# A nanobody against ribosomal protein bL21

The target was the bacterial large ribosomal subunit protein bL21.

Target sequence: MYAIVEIAGQQFKIEKGRYIYTHRLSGEVDAALASDQVKVLLVDNAGTITVGAPTVTGATVSATILEHLKGEKVIVFKKKRRKGYKKKNGHRQYLTKLQINDITI

Starting nanobody, numbered sequentially along its chain: EVQLVESGGGLVQAGGSLRLSCAASGFISEDYLTGWYRQAPGKQRVVVASIFSTGKINYANSVKGRFTISRDNAKNTVYLQMNSLKPEDTAVYYCARLDIDGDLVFTSWGQGTQVTVSS

Predicted starting complex, target first:
């Protein structure tokens, strides 16, 4: 089972038990991700696909903030993705590491 | 970034047929979903049909048996064959493509094409 979600203006493919790096979120380390900080756009439950319009009704994501950090690796990441990016002039990338605990539909 | 161009919309009488096309260019992912969405005046945009890069297909219940999604990989084009059209199918139809690259997803939308079904 995986979901496509929007968090902090970015879209991610997420799975239970994995972690992702998002743009900086409000919230303390070890806090749960608030329900208004995530939009579930699509869920693939073992081949049964539910596409949101705009969100998947009744779908929830349980996630925990693991740390907040400064992302030096984002510059290398942007070079690998040469097309489709809007450049952010002069910004350091402040990131939040999220543990994906569960996806419920 | 993927650019999407829809075509094939127009005015048709109830019971008629239309074929929508969505041509994609500039995509960067082998792992993707392409879909057709529609938005009627004053309503939310809803999914109509979708096709994964694997060939897996899904339809909204309201269009099953009437609409067929297909693709031509050589042309990077996805089609929506709409048969037995009803006035309630009247909407702006959008093509959208989700490209998955690791943990990140990039979504592209077409400009939309109007489909009007008269009684």
């Amino acid at each position: 089972m995986y979901a496509i979600v929007e968090i902090a203006g970015q879209q991610f493919k997420i799975e239970k038990g994995r972690y992702i790096y998002t743009h900086r979120l409000s919230g303390e380390v070890d806090a749960a991700l608030a329900s208004d900080q995530v939009k579930v756009l699509l869920v693939d439950n073992a081949g049964t696909i539910t596409v949101g319009a705009p969100t998947v009704t009744g779908a929830t994501v349980s996630a925990t903030i693991l740390e907040h950090l400064k992302g030096e690796k984002v510059i290398v990441f942007k070079k690998k993705r040469r097309k489709g990016y809007k450049k952010k002039n002069g910004h350091r990338q402040y990131l939040t590491k999220l543990q994906i605990n569960d996806i419920t539909i | 970034e993927v650019q999407l161009v829809e075509s094939g919309g127009g005015l048709v009488q109830a019971g008629g047929s239309l074929r929508l096309s969505c041509a994609a260019s500039g995509f960067i992912s082998e792992d993707y979903l392409t879909g057709w969405y529609r938005q009627a005046p004053g309503k939310q945009r809803v999914v109509v049909a979708s096709i994964f890069s694997t060939g897996k297909i899904n339809y909204a219940n309201s269009v099953k048996g009437r609409f067929t999604i297909s693709r031509d990989n050589a042309k990077n084009t996805v089609y929506l064959q709409m048969n037995s059209l009803k006035p309630e199918d009247t909407a702006v139809y959008y093509c959208a493509r989700l490209d998955i690259d690791g943990d990140l997803v990039f979504t592209s939308w077409g400009q939309g094409t109007q489909v009007t079904v008269s009684s």

Binding was never measured, and all structures and outcomes described here were computed predictions.

## CDR2 and the CDR3 strand

The first trial, binder Lys56 to Arg, was predicted to improve binding. In CDR2, the lysine had rested against target Gly47 and Ile49, whereas arginine formed a salt bridge with target Asp44, a pairing that suits its forked, charged tip. This design became the reference, the running best on which further swaps were made.

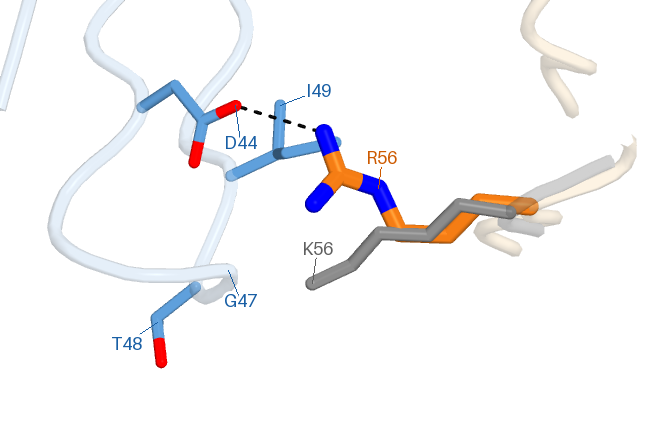
Lys56 (gray) to Arg (orange), with target Asp44, Gly47 and Ile49 in blue. Dashes in these pictures mark polar contacts in a single prediction; only those that persist from model to model count as bonds in the text.

Swapping Arg56 to His and Thr107 to Val was predicted to impair binding severely. Arginine had paired with target Asp44, and threonine had hydrogen-bonded to target Gln11. No reliable pose emerged, perhaps because histidine is shorter and mostly neutral, while valine lacks a hydroxyl.

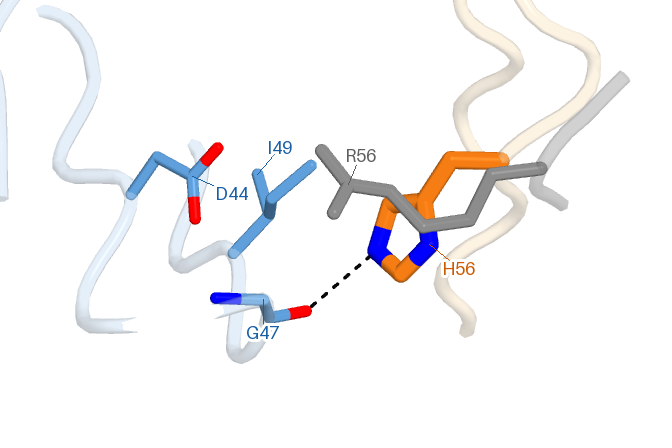
Arg56 to His, near target Asp44, Gly47 and Ile49.

Leu33 to Val, Asp103 to Asn and Val105 to Asn together greatly impaired predicted binding, leaving the pose uncertain. The backbones of binder Asp103 and Val105 had bonded to target Lys13 and Gln11, respectively. Val105 had also nestled against target Ile4 and Phe12, a greasy setting that probably suited asparagine poorly, though no swap was isolated.

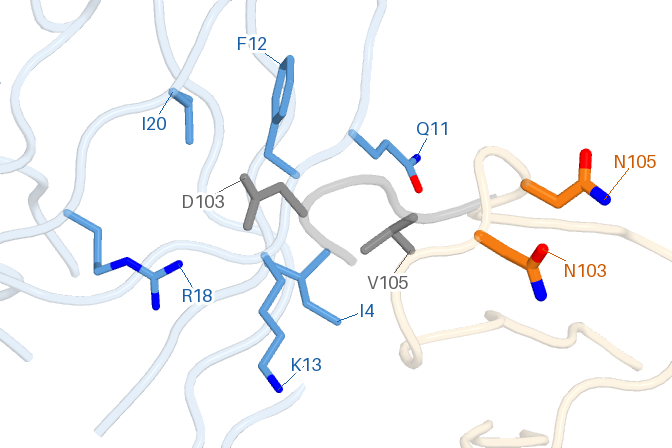
Val105 to Asn and Asp103 to Asn, laid onto the earlier pose, with target Ile4, Gln11, Phe12 and Lys13.

## Around the hydrophobic face

Phe52 to Ser with Leu98 to Phe was predicted to improve binding, and both entered the reference. Serine gave up contact with target Ile49, while the larger Phe98 kept target Ile4 and reached Leu42. Binder Asn58 also gained a hydrogen bond to the backbone of target Gly47. Either swap could have supplied the benefit.

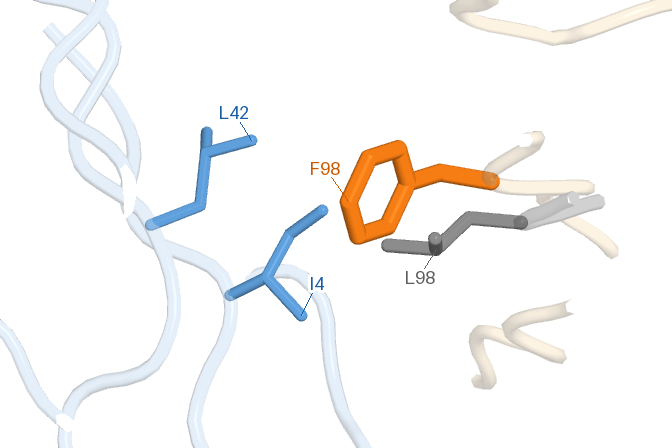
Leu98 to Phe, beside target Ile4 and Leu42.

Predicted binding was sharply impaired by Ile100 to Asp with Leu104 to Ile. The original residues had lain against target Lys13 and against target Gln10 and Phe12, respectively. Although aspartate might have paired with the lysine, the variant could not be placed reliably, possibly because nonpolar packing suffered.

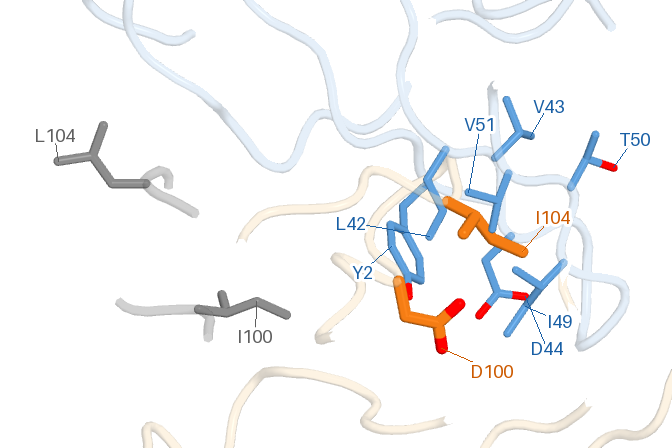
Leu104 to Ile and Ile100 to Asp, laid onto the earlier pose, with target Tyr2, Leu42, Ile49 and Val51.

A trial of Ser50 to Tyr, Ile100 to Leu and Thr107 to Arg was predicted to impair binding greatly. Ser50 had only grazed target Ile49, while Ile100 had met target Lys13 and Thr107 had bonded to target Gln11. Added bulk may have crowded the interface, but there was no trustworthy pose to inspect.

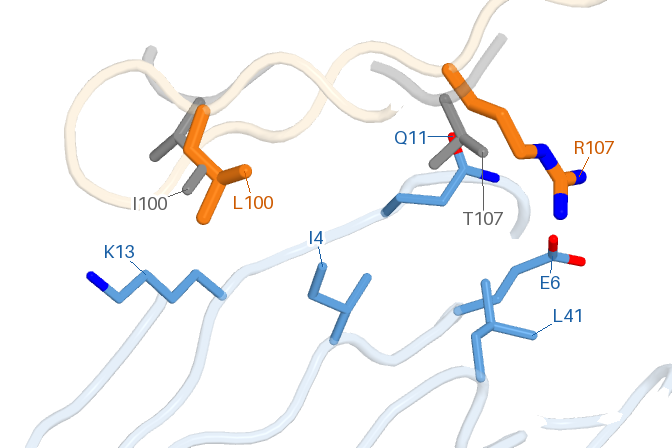
Thr107 to Arg and Ile100 to Leu, with target Ile4, Gln11 and Lys13.

Leu33 to Tyr, combined with Ser52 back to Phe, impaired modelled binding. The nanobody shifted, and its residue 33, in CDR1, traded target Ile49 for Ile4 and Leu42. The restored phenylalanine merely brushed target Tyr2 and Ile49, suggesting that its ring added little useful packing.

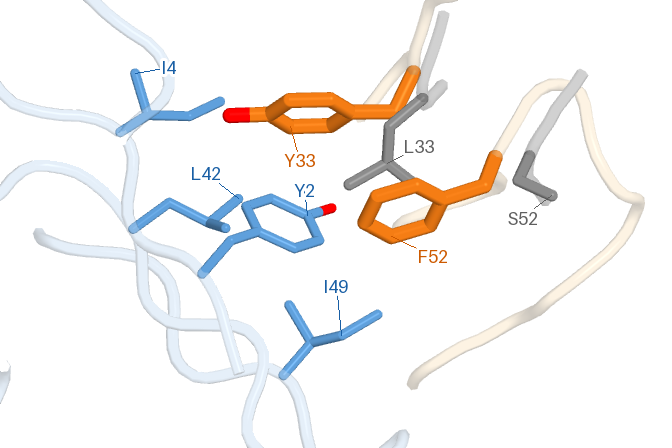
Leu33 to Tyr and Ser52 to Phe, with target Tyr2, Ile4, Leu42 and Ile49.

## The strand edge and its surroundings

Glu30 to Asp, Leu33 to Val and Leu104 to Arg were jointly predicted to improve binding, and all three joined the reference. Arg104 retained target Gln10 and Phe12 and added a hydrogen bond to the backbone of Gln11. Val33 touched target Leu42 as well as Ile49, while position 30 had no lasting contact before or after. The pose moved, and framework Tyr37 bonded to the backbone of target Gly52, so the gain may have been widely distributed.

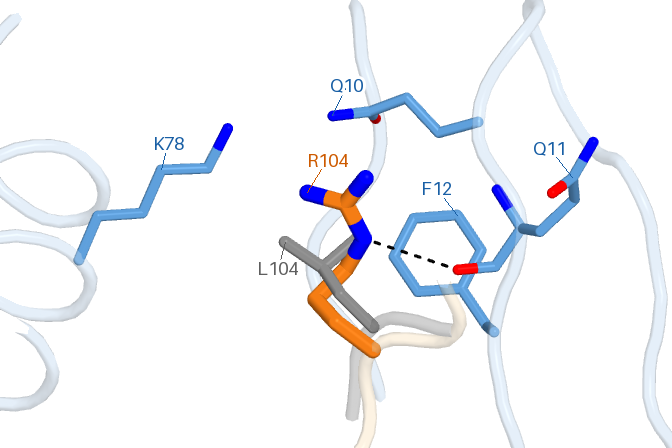
Leu104 to Arg, with target Gln10, Gln11 and Phe12.

On its own, Val105 to Tyr severely impaired predicted binding. Valine had fitted among target Ile4, Gln11, Phe12 and Lys13. The variant had no dependable pose, plausibly because a large ring could not fit where the two backbones paired.

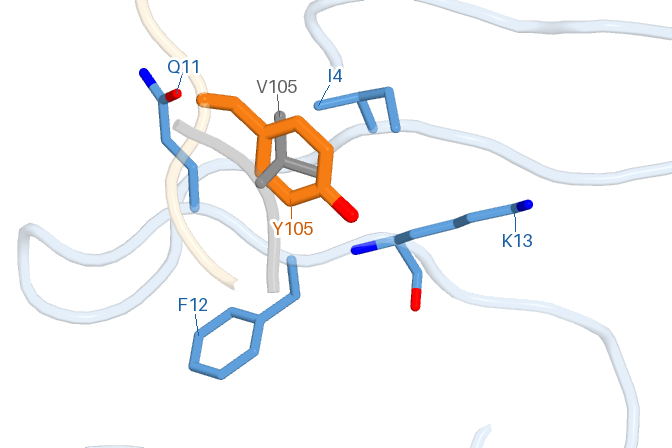
Val105 to Tyr, among target Ile4, Gln11, Phe12 and Lys13.

Asp31 to Trp with Ser50 to Leu was predicted to impair binding heavily. Asp31 had only skimmed target Lys13, and Ser50 target Ile49 and Val51. With the larger residues the pose became uncertain, hinting that light contact need not mean spare room.

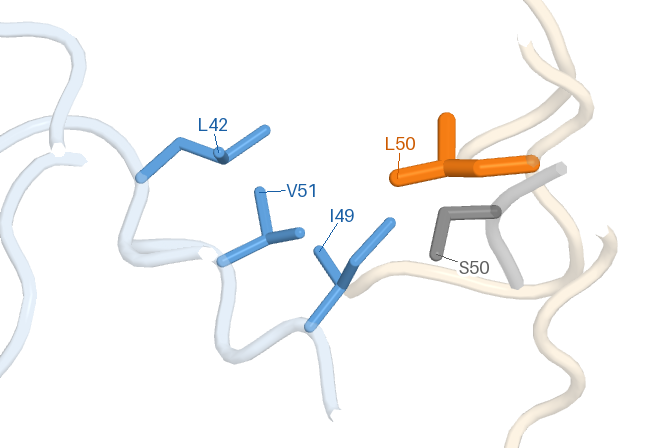
Ser50 to Leu, near target Leu42, Ile49 and Val51.

Changing Asn58 to Ile and Arg104 to Tyr greatly impaired computed binding. The new residues still touched target Ile49 and Phe12, respectively, but each lost a hydrogen bond to the target backbone, a likely cost. A regained salt bridge between binder Arg56 and target Asp44 did not compensate.

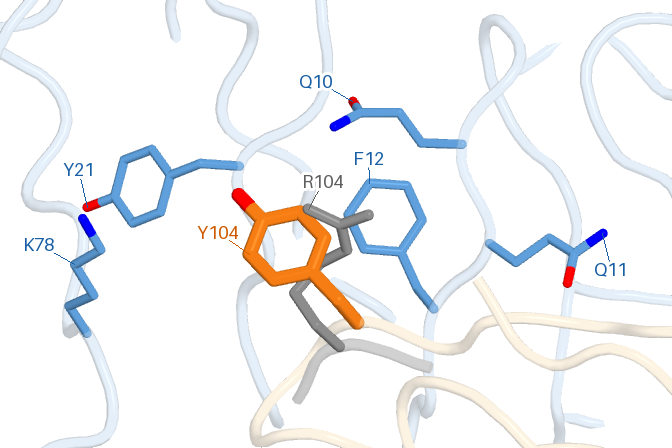
Arg104 to Tyr, with target Gln10, Gln11 and Phe12.

The single swap Arg104 to Asp was predicted to impair binding. Aspartate lost the packing against target Gln10 and Phe12 and scarcely reached Gln11. Its short side chain probably could not span this surface, although the reversed charge may also have mattered.

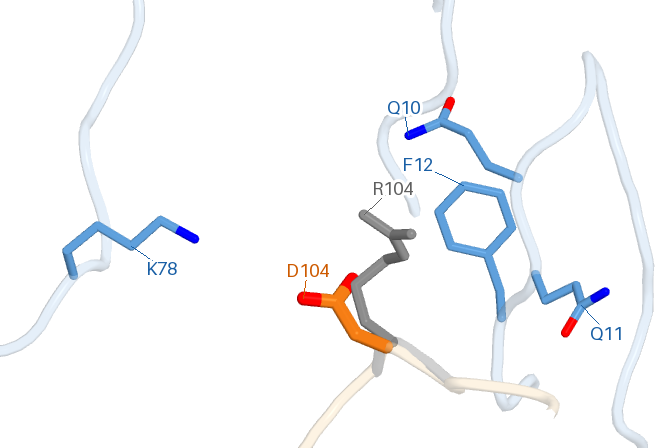
Arg104 to Asp, with target Gln10, Gln11, Phe12 and Lys78.

Arg56 to Tyr together with Thr107 to Ile impaired predicted binding. Tyrosine kept target Gly47 and added Thr48, and isoleucine leaned more fully on target Gln11, while binder Phe98 lost target Leu41. These contacts did not clearly explain the result.

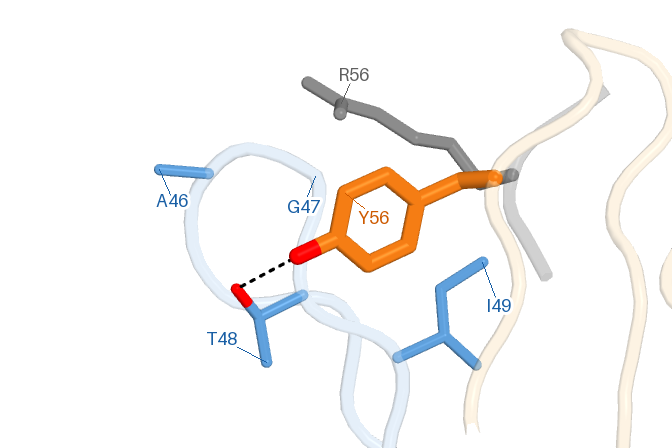
Arg56 to Tyr, beside target Gly47, Thr48 and Ile49.

## The surface from target Ile4 to Val51

Ile57 to Thr with Phe98 to His was predicted to improve binding, and the pair passed into the reference. Neither residue at position 57 held a steady target contact. Phenylalanine had touched target Ile4, Leu41, Leu42 and Val51, whereas histidine kept only Ile4, so the contacts left the gain unexplained.

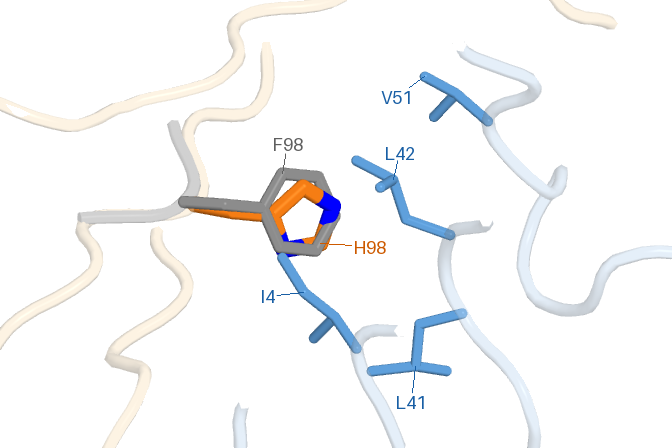
Phe98 to His, with target Ile4, Leu41, Leu42 and Val51.

Ser50 to Arg alone strongly impaired modelled binding. Serine had sat against target Val51; arginine instead met target Ile49 and hydrogen-bonded to Tyr2. The nanobody moved, its Val33 leaving target Leu42 and Ile49 and its Tyr37 leaving target Ala53. As with tyrosine and leucine here, excess bulk was a plausible cause.

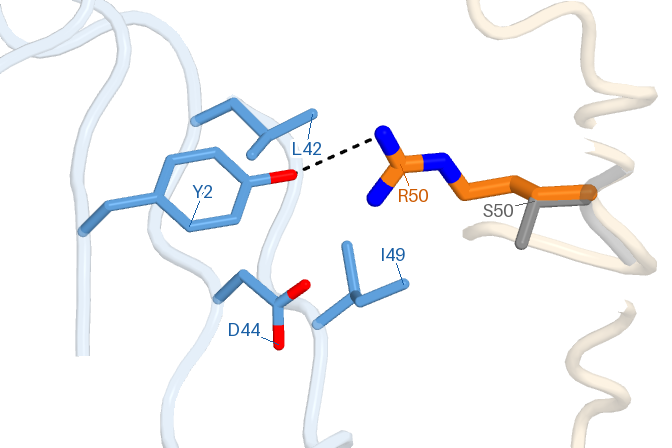
Ser50 to Arg, with the old binder laid onto the new pose beside target Tyr2, Leu42 and Ile49.

Val105 to Leu was predicted to impair binding severely. Leucine kept target Ile4 and a hydrogen bond to Gln11, but exchanged target Phe12 and Lys13 for Leu41 and Leu42 as the pose shifted. One extra carbon and a different branch point apparently upset the strand pairing.

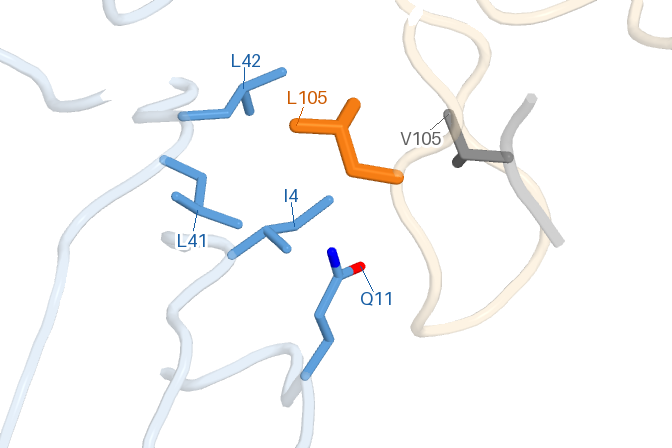
Val105 to Leu, with the old binder laid onto the new pose beside target Ile4, Gln11, Leu41 and Leu42.

Asp31 to Tyr with Val33 back to Leu greatly impaired predicted binding. Tyrosine lost a faint contact with target Lys13, while leucine retained target Leu42 and Ile49. The damage may have been indirect, since binder Tyr37, Asn58 and Ile100 lost interactions with target Ala53, Ile49 and Tyr2, respectively.

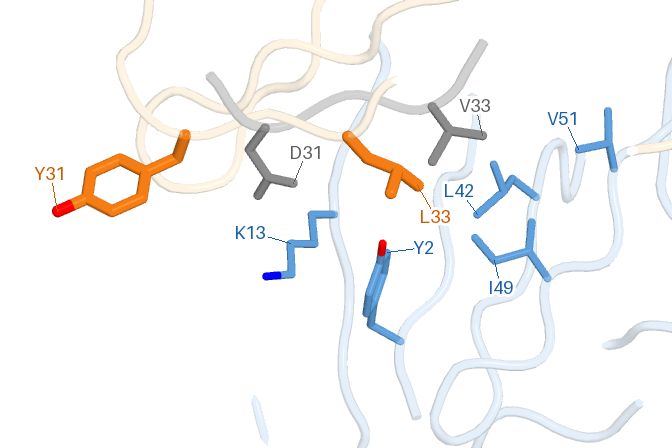
Val33 to Leu and Asp31 to Tyr, with target Tyr2, Lys13, Leu42 and Ile49.

## The whole interface

The best design was the reference carrying Asp30, Val33, Ser52, Arg56, Thr57, His98 and Arg104. Its interface was modelled with confidence, and its predicted binding was greatly improved over the start.

Final sequence: EVQLVESGGGLVQAGGSLRLSCAASGFISDDYVTGWYRQAPGKQRVVVASISSTGRTNYANSVKGRFTISRDNAKNTVYLQMNSLKPEDTAVYYCARHDIDGDRVFTSWGQGTQVTVSS

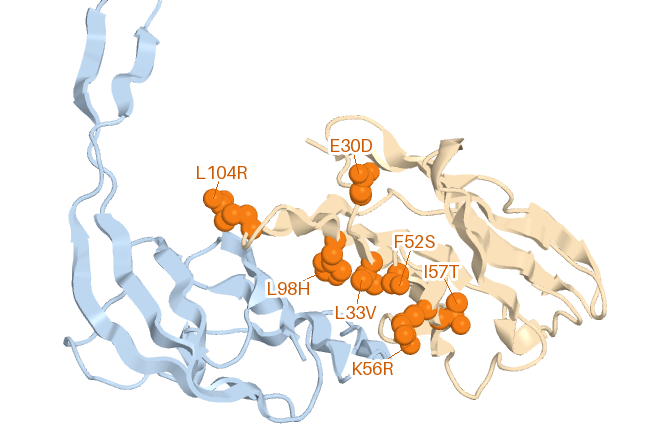
The final complex, with the target pale blue, the binder pale orange and the changed side chains as orange spheres.

The predictions favored a CDR3 that paired its backbone with target Gln11 and Lys13 through binder positions 105 and 103. Compact, branched Val105 far outperformed polar or larger replacements. Around it, the preferred design had nonpolar Ile100, a long arginine at 104 over target Phe12, a hydrogen-bonding Thr107, and a modest ring at 98 against target Ile4.

Across the target's Leu42, Ile49 and Val51, the predictions favored a small residue at binder position 50, amid packing from Val33 and framework Tyr37 and Val47, with polar Asn58 and Arg56 alongside. Many of these preferences rested on combined swaps. The clearest things to avoid, each tested alone, were a bulky arginine at 50, a short acid at 104 and side chains larger than valine at 105.